# How a nanobody meets an acylphosphatase, mutation by mutation

What is the target? It is an acylphosphatase from Eubacteriales, and the stretch used here may be one domain of a longer protein. Acylphosphatases are small enzymes that hydrolyse acyl phosphates.

How are the effects known? Nothing here is measured in a laboratory: the structures are computed, and each effect is called from how a structure prediction model scores the interface.

The target's sequence is MRFHIIFSGRVQRVGFRLEIEQLALRLKLTGWIKNLEDGNVEMEIQGMKNKIDFLLEFMNSLRRIKINHMQKDIRSVLNQEQEFKII

The binder is a nanobody, a single antibody domain that reaches its target mainly through three loops, CDR1, CDR2 and CDR3. Its residues are numbered straight along the chain, not by an antibody scheme.

The starting nanobody is QVQLQESGGGLVQAGGSLRLSCAASGNIFSNSIMGWYRQAPGKERELVAGIEGDGTTYYADSVKGRFTISRDNAKNTVYLQMNSLKPEDTAVYYCAVYQSDYSSYYSGYSYWGQGTQVTVSS

Folding the sequences together gives this model.
Amino acid sequence: MRFHIIFSGRVQRVGFRLEIEQLALRLKLTGWIKNLEDGNVEMEIQGMKNKIDFLLEFMNSLRRIKINHMQKDIRSVLNQEQEFKII
Amino acid sequence: QVQLQESGGGLVQAGGSLRLSCAASGNIFSNSIMGWYRQAPGKERELVAGIEGDGTTYYADSVKGRFTISRDNAKNTVYLQMNSLKPEDTAVYYCAVYQSDYSSYYSGYSYWGQGTQVTVSS
Repeated sequence: MRFHIIFSGRVQRVGFRLEIEQLALRLKLTGWIKNLEDGNVEMEIQGMKNKIDFLLEFMNSLRRIKINHMQKDIRSVLNQEQEFKII
Repeated sequence: QVQLQESGGGLVQAGGSLRLSCAASGNIFSNSIMGWYRQAPGKERELVAGIEGDGTTYYADSVKGRFTISRDNAKNTVYLQMNSLKPEDTAVYYCAVYQSDYSSYYSGYSYWGQGTQVTVSS
């Protein structure tokens, strides 16, 4: 599975991208994450669906981070992607 | 189908300990994540801890250093050892399994238990 996600809320300047990167690497997920100029965070993430779902739930358990909205859309898998990057 | 049954809840004084158990029946995949959630009155359900089949663990910030999750794959059972309990830990605790199958495609969760009440008195 591959998803494109826009996160809204207290998601910039709170270690959100770093927490996602560390968790994605532990769960063996690939993709990228970046800050947007409007204060939102954009991500594409790929791997086993249950691992992606757990990652999203785990981020809601962190006190510094507040996800108010998540716009999630399915994308085509990228077979050659082997890492998760903050960009 | 997977069915989950929690046990071990109860009333305990602040600073005390409890151990929750969750027995799973049915097919639990080796790539699954088993975990614990909790829901206090008037609040949203929140993740407490998760554990992969290989033993890798994950903890919510609110419980790090106090709670320990463990898993017995031979018994399809997940445990939550709760130490240094606080009144804020009072909630119904739910066992959950994250595994990919047709039933979980849209929701992201596969199965949930019925919950066990934990009450921590001050």

Where does it sit? The site combines several surfaces of the target. One is greasy, built from helix residues L23, L27, F54 and F58, with the positive charge of R26 beside it. Next to it lies a polar stretch, K49, N50, K51, D53 and E57. Strand residues M1, F3, K72, D73 and I74 form a further edge, and L62 and R63 sit in a loop.

What does the starting binder do there? In CDR2, Y58 packs against the greasy helix surface and E52 forms a salt bridge with K51. In CDR3, Y98 and S100 reach N50, while Y105 packs on M1. This design is the first reference.

## 1. Positions 31, 52 and 105

Would a variant with N to D at position 31, E to L at position 52 and Y to P at position 105 bind the target better or worse than the reference?

Better than the reference, the model predicts, and it becomes the new reference. In CDR1, N31 packs on M48 and its backbone hydrogen-bonds to N50; D31 keeps neither contact. In CDR3, P105 loses the packing of Y105 on M1. In CDR2, the salt bridge from E52 to K51 gives way to packing of L52 on L27, a plausible match of apolar side chains. Elsewhere, the binder's Y37 now packs on E57 and T56 hydrogen-bonds to R26. The three mutations arrive together, so none can claim the gain.

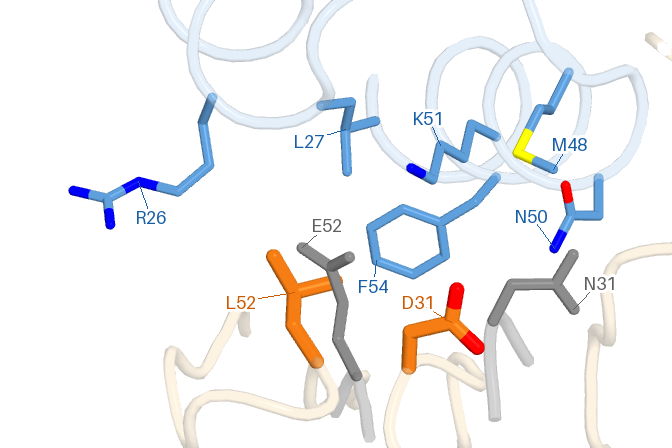
Close-up of E to L at position 52 and N to D at position 31, with the old side chains gray, the new ones orange and target residues R26, L27, M48, N50, K51 and F54 blue. The close-ups each come from a single predicted structure, whose polar contacts are dashed; the description keeps to bonds found in a majority of the models.

## 2. Positions 57 and 98

If we introduce T to A at position 57 and Y to P at position 98, should we expect the binder to improve?

Yes, improvement is expected, and this variant becomes the reference. Position 57, in CDR2, has no lasting contact with the target before or after. In CDR3, Y98 packs on N50 and its backbone hydrogen-bonds to the same residue; P98 keeps the packing but loses the hydrogen bond. The listed contacts therefore don't explain the gain.

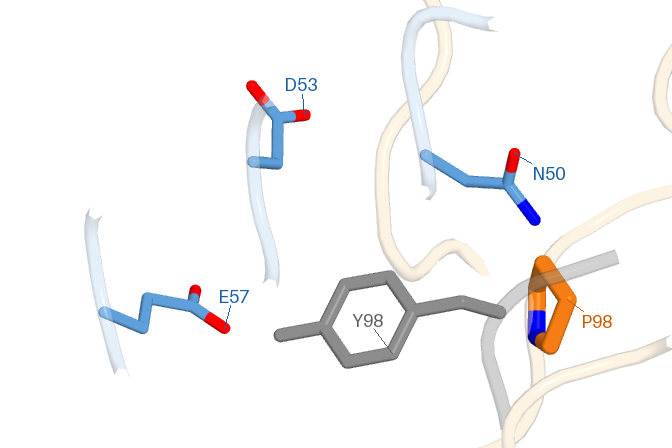
Close-up of Y to P at position 98, with target residues N50, D53 and E57.

## 3. Positions 50 and 102

Pick the right word for the predicted binding of the variant with G to S at position 50 and Y to W at position 102: stronger or weaker?

Weaker, by a large margin, so the reference stays. In the reference, G50 in CDR2 lightly meets F54, and Y102 in CDR3 lightly meets M48. With S50 and W102, the model no longer settles on a reliable way for the two proteins to dock. Both new side chains are larger, so crowding is a possible cause, though such slight contacts can't confirm it.

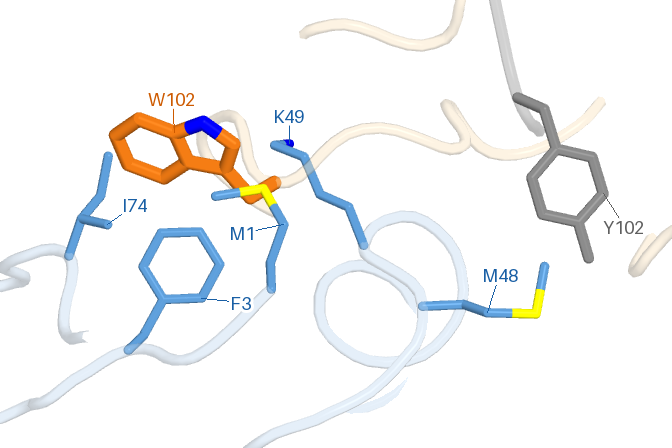
Close-up of Y to W at position 102, the variant laid onto the earlier design's pose, with target residues M1, F3, M48, K49 and I74.

## 4. Positions 52, 58 and 106

Does binding survive L to T at position 52, Y to V at position 58 and Y to N at position 106 intact?

No, it is predicted to weaken greatly, and the reference is kept. L52 packs on R26 and L27, and Y58 packs on L23, F54 and F58; Y106 has no lasting contact at this stage. The variant's docking can't be predicted with confidence. V58 is much smaller than tyrosine and probably covers less of the greasy surface, but the three mutations can't be separated.

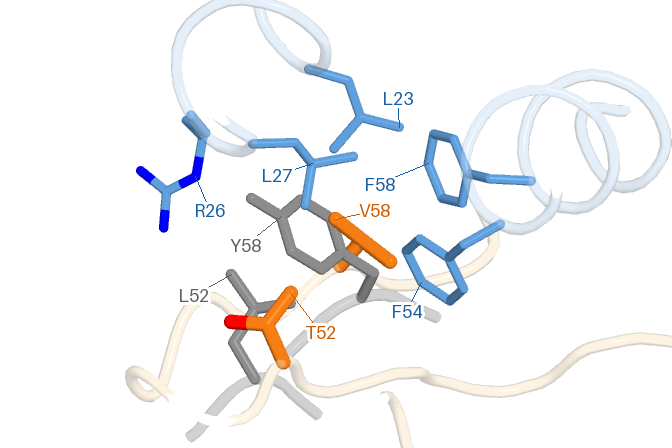
Close-up of Y to V at position 58 and L to T at position 52, with target residues L23, R26, L27, F54 and F58.

## 5. Positions 50 and 108

After G to I at position 50 and G to K at position 108, does the binder bind the target more or less avidly?

Far less avidly, according to the model, and the reference doesn't change. G50 sits lightly against F54, while G108, in CDR3, brushes K49, N50 and D53. With I50 and K108, no trustworthy complex emerges. Both mutations put a large side chain where glycine has none, so a clash with the close fit is a reasonable inference.

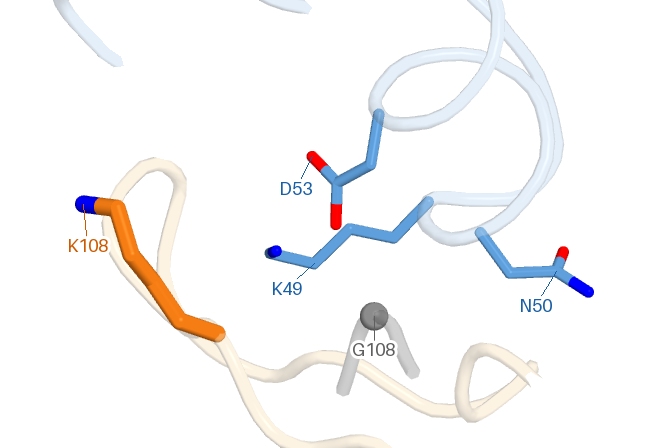
Close-up of G to K at position 108, the variant laid onto the earlier design's pose, with target residues K49, N50 and D53.

## 6. Positions 58 and 108

Can I order Y to L at position 58 and G to S at position 108 without worrying about losing binding?

Yes, binding should improve, and the predicted gain is large; this variant becomes the reference. L58 packs on the same L23, F54 and F58 as Y58 did, which suits an apolar side chain. S108 now packs on D53. Nearby in CDR3, the backbone of P98 hydrogen-bonds to N50, replacing its packing there, and the S100 side chain hydrogen-bonds to the backbones of K49 and N50. The two mutations aren't tested apart, so their shares remain unknown.

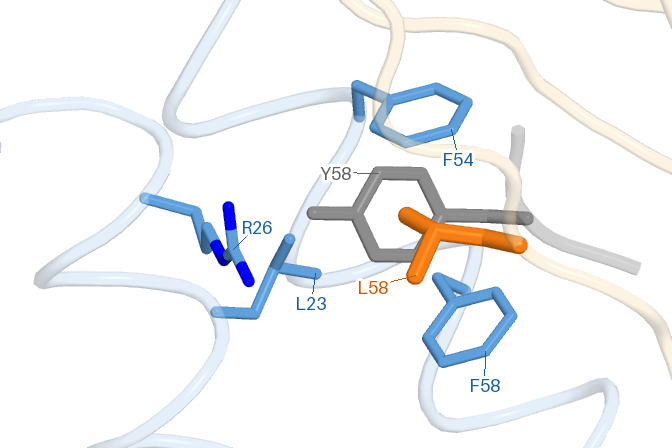
Close-up of Y to L at position 58, with target residues L23, R26, F54 and F58.

## 7. Positions 104 and 106

Would a variant with S to L at position 104 and Y to L at position 106 bind the target better or worse than the reference?

Much worse than the reference, by prediction, so the reference stands. In the reference, Y106 packs on F3, K72, D73 and I74, and its side chain hydrogen-bonds to the backbone of I74. L106 holds none of this, and L104 loses the light touch of S104 on K49. Contacts from S100, P105 and S107 disappear too. Leucine has no hydroxyl with which to replace tyrosine's hydrogen bond, a likely part of the loss.

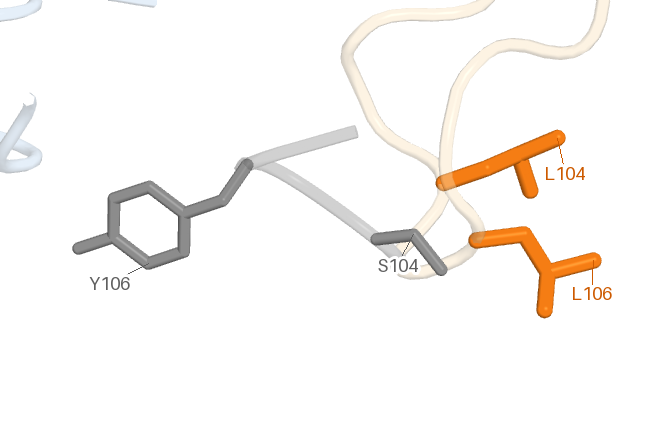
Close-up of Y to L at position 106 and S to L at position 104, the old binder laid onto the new pose, with no target residue close enough to be drawn.

## 8. Positions 104, 105 and 107

If we introduce S to T at position 104, P to A at position 105 and S to D at position 107, should we expect the binder to improve?

No, expect a steep decline; the reference is unchanged. P105 packs on M1 and I74, and the backbone of S107 hydrogen-bonds to K49. A105, D107 and T104 all end without lasting contacts, and the hydrogen bonds from P98 and S100 vanish as well. New packing of L52 on R26 doesn't make up for this. Alanine is smaller than proline and may offer M1 and I74 too little apolar surface.

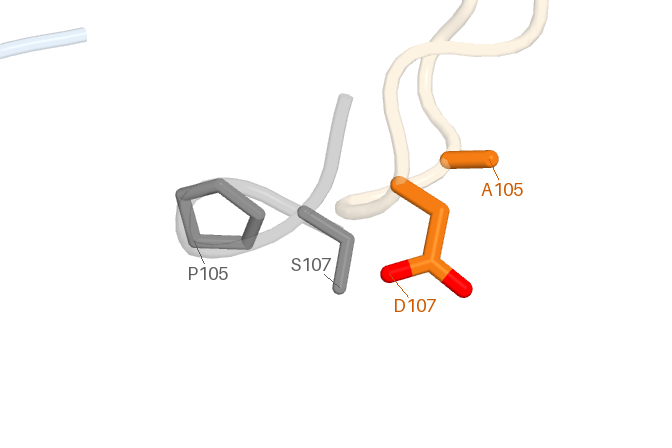
Close-up of P to A at position 105 and S to D at position 107, the old binder laid onto the new pose, with no target residue close enough to be drawn.

## 9. Positions 58 and 102

Pick the right word for the predicted binding of the variant with L to Y at position 58 and Y to P at position 102: stronger or weaker?

Weaker, and by a wide margin, so the reference remains. Y58 packs on L23, F54 and F58 just as L58 does. The visible change is in CDR3: Y102 packs on M1 and K49 and its side chain hydrogen-bonds to the backbone of K49, whereas P102 does neither. S100 loses its bond to N50, and Y106 its packing on F3 and K72. Proline's lack of a ring and hydroxyl probably matters, though the change at position 58 may contribute.

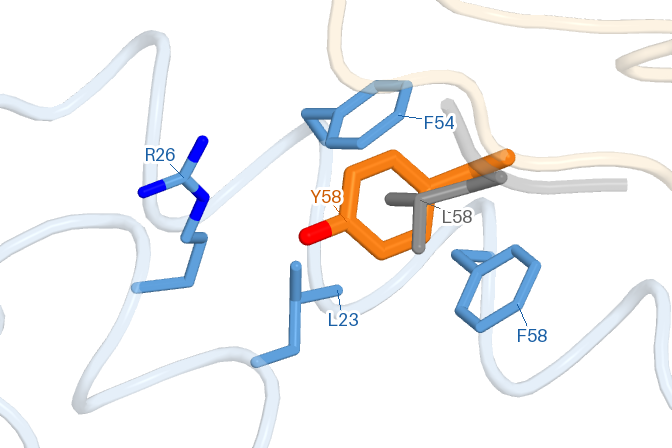
Close-up of L to Y at position 58, with target residues L23, R26, F54 and F58.

## 10. Positions 59 and 108

Does binding survive Y to F at position 59 and S to K at position 108 intact?

No, it weakens severely in the model, and the reference is retained. K108 still packs on D53 and even gains a salt bridge with E57. Against that, F59 keeps only a faint contact with F58, where Y59 also grazed S61 and L62. S100 loses its bond to the backbone of K49, and Y106 its packing on K72. These modest losses don't fully explain so large a drop; a new salt bridge alone is no guarantee of a better score.

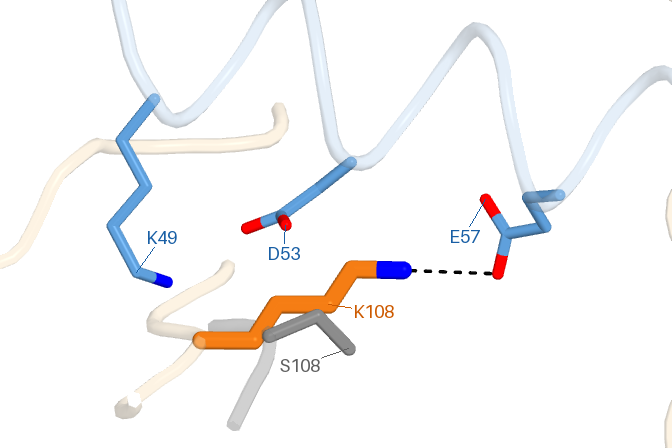
Close-up of S to K at position 108, with target residues K49, D53 and E57.

## 11. Positions 54 and 106

After D to S at position 54 and Y to G at position 106, does the binder bind the target more or less avidly?

Much less avidly, it seems from the prediction, so the reference holds. In CDR2, D54 forms a salt bridge with R26; in CDR3, Y106 packs along F3, K72, D73 and I74 and bonds to the backbone of I74. The variant yields no dependable docked structure. Serine has no charge to pair with R26 and glycine has no side chain at all, so either mutation could be costly.

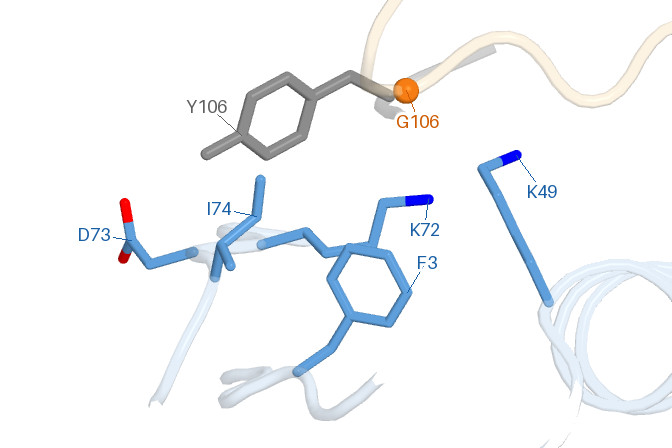
Close-up of Y to G at position 106, with target residues F3, K49, K72, D73 and I74.

## 12. Positions 58 and 108

Can I order L to D at position 58 and S to N at position 108 without worrying about losing binding?

No, binding likely drops, and drops far; the reference stays in place. L58 packs among L23, F54 and F58, and S108 packs on D53. With D58 and N108, the predicted arrangement becomes unreliable. A negative charge suits that greasy surface poorly, which is the likeliest reason, although N108 can't be cleared.

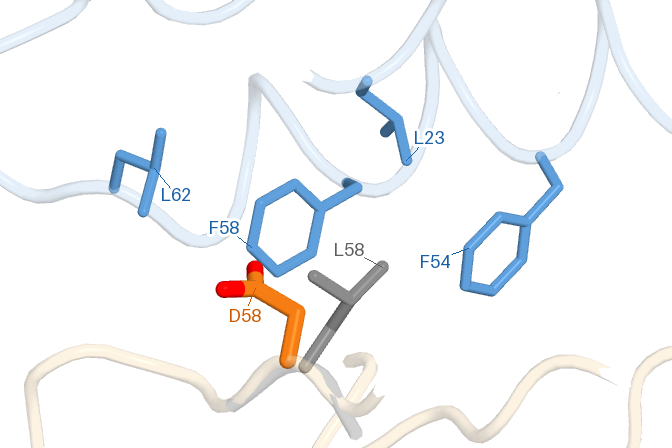
Close-up of L to D at position 58, the variant laid onto the earlier design's pose, with target residues L23, F54, F58 and L62.

## 13. Positions 50 and 52

Would a variant with G to V at position 50 and L to D at position 52 bind the target better or worse than the reference?

Far worse than the reference, the computation suggests, and the reference carries on. G50 only skims F54, while L52 packs on L27. Neither V50 nor D52 can be placed reliably against the target. Aspartate's charge is a poor partner for L27, and valine adds bulk at position 50; the pair doesn't reveal which matters more.

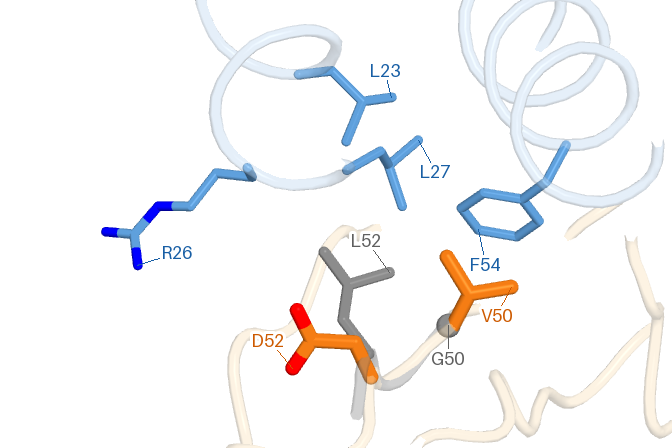
Close-up of L to D at position 52 and G to V at position 50, the variant laid onto the earlier design's pose, with target residues L23, R26, L27 and F54.

## 14. Positions 56, 58 and 106

If we introduce T to N at position 56, L to G at position 58 and Y to N at position 106, should we expect the binder to improve?

No, expect a sharp decline, with the reference left as it is. Three contacts are at stake: the T56 hydrogen bond to R26, the packing of L58 on L23, F54 and F58, and the hold of Y106 on F3, K72, D73 and I74. The model finds no convincing pose for the variant. G58 has no side chain to cover the greasy surface, a probable but not isolated cause.

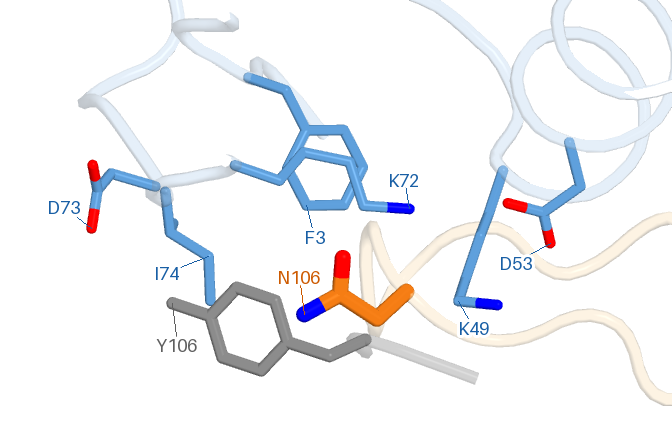
Close-up of Y to N at position 106, the variant laid onto the earlier design's pose, with target residues F3, K49, D53, K72, D73 and I74.

## 15. Positions 58, 105 and 108

Pick the right word for the predicted binding of the variant with L to Y at position 58, P to Y at position 105 and S to G at position 108: stronger or weaker?

Weaker, and markedly so; the reference doesn't move. Y58 again matches the packing of L58. In CDR3, Y105 loses the contacts of P105 with M1 and I74, and G108 only brushes K49 and N50 where S108 packs on D53. P98 regains packing on N50 but loses its backbone hydrogen bond, and S100 loses its bonds to the backbones of K49 and N50. Glycine's missing side chain may explain the lost packing on D53, but not the whole decline.

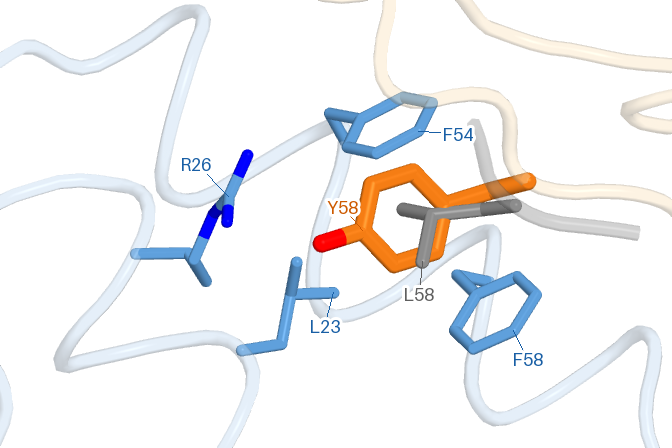
Close-up of L to Y at position 58, with target residues L23, R26, F54 and F58.

## 16. Positions 58, 104 and 108

Does binding survive L to F at position 58, S to R at position 104 and S to T at position 108 intact?

No, the model has it weakening greatly, and the reference is kept. F58 packs more widely than L58, adding R26 and L27 to L23, F54 and F58. Yet D54 loses its salt bridge with R26, T56 its hydrogen bond to R26, and P98 its bond to N50. T108 only grazes D53, and R104 finds no lasting contact. Arginine's positive charge near K49 is a plausible misfit, but the mutations aren't separated.

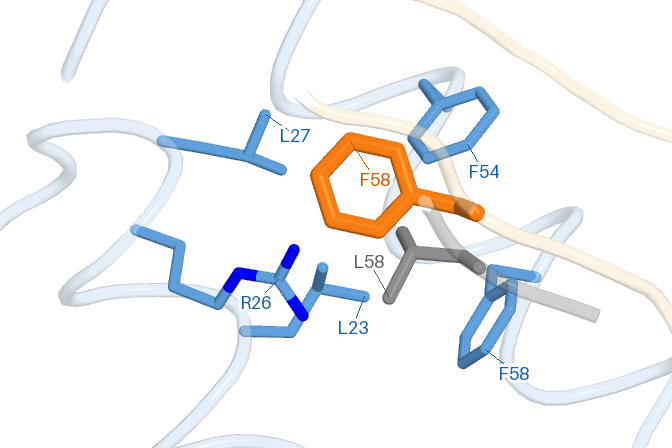
Close-up of L to F at position 58, with target residues L23, R26, L27, F54 and F58.

## 17. Positions 54, 59 and 108

After D to T at position 54, Y to Q at position 59 and S to K at position 108, does the binder bind the target more or less avidly?

Far less avidly, by the model's estimate, so the reference is unchanged. D54 pairs with R26, Y59 lightly meets F58, S61 and L62, and S108 packs on D53. The variant has no docking that the model trusts. Threonine can't supply the negative charge that pairs with R26, which probably hurts, alongside whatever the other two mutations do.

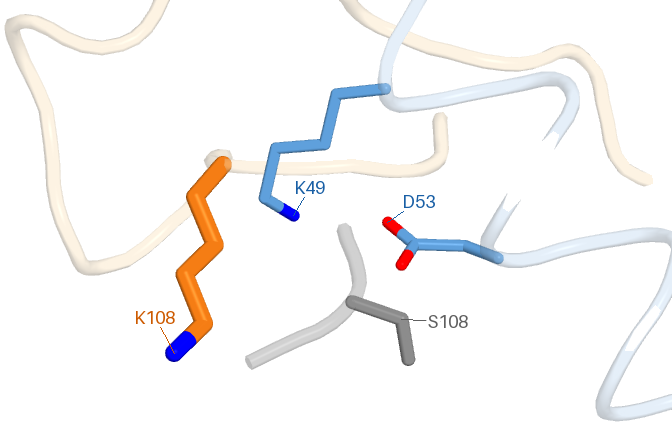
Close-up of S to K at position 108, the variant laid onto the earlier design's pose, with target residues K49 and D53.

## Which design comes out best?

The best is the variant from round 6, which is predicted to bind far better than the starting nanobody. It carries D31, L52, A57, L58, P98, P105 and S108.

The final sequence is QVQLQESGGGLVQAGGSLRLSCAASGNIFSDSIMGWYRQAPGKERELVAGILGDGTALYADSVKGRFTISRDNAKNTVYLQMNSLKPEDTAVYYCAVPQSDYSSPYSSYSYWGQGTQVTVSS

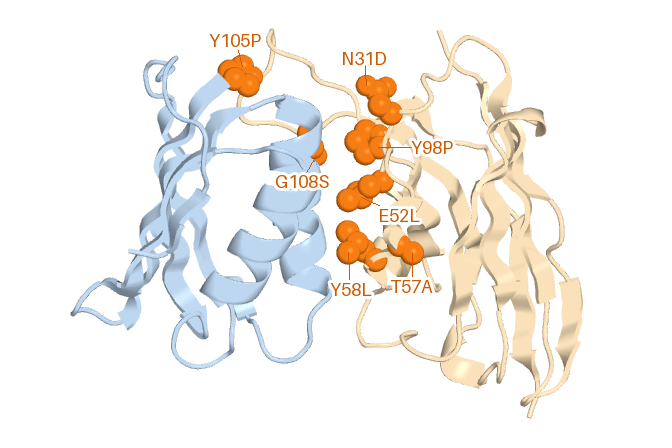
The whole final complex, with the target pale blue, the binder pale orange and the side chains that differ from the start shown as orange spheres.

## What does this target want from a binder?

Every round changes at least two positions, so these lessons are what the predictions favor, not proof about single residues.

What suits the greasy helix surface? An apolar side chain of good size at position 58, facing L23, F54 and F58. Leucine is in the best design; tyrosine and phenylalanine keep the packing but appear in variants that score far worse, while valine, glycine and aspartate coincide with lost poses. Leucine at position 52, beside L27, is favored over threonine or aspartate. Position 50 seems to want glycine, since serine, valine and isoleucine all accompany failures.

What suits R26? A negative charge at position 54, with threonine at position 56 adding a hydrogen bond. Serine or threonine at position 54, and asparagine at position 56, occur only in much weaker predictions.

What does CDR3 need? Tyrosine at position 106, for F3, K72, D73 and I74: leucine, glycine and asparagine all do badly there. Tyrosine at position 102 serves M1 and K49 better than tryptophan or proline seems to. Proline at position 105 packs on M1 and I74, where alanine and a return to tyrosine lose contact. S100 is never mutated, but its hydrogen bonds around K49 and N50 often vanish in weaker variants.

What is best avoided? Bulk at position 50, charge at position 58, and casual changes at position 108, where small serine is favored over glycine, threonine, asparagine and lysine. Even lysine's added salt bridge with E57 doesn't rescue its variant, so a new contact is worth having only if the rest of the interface holds.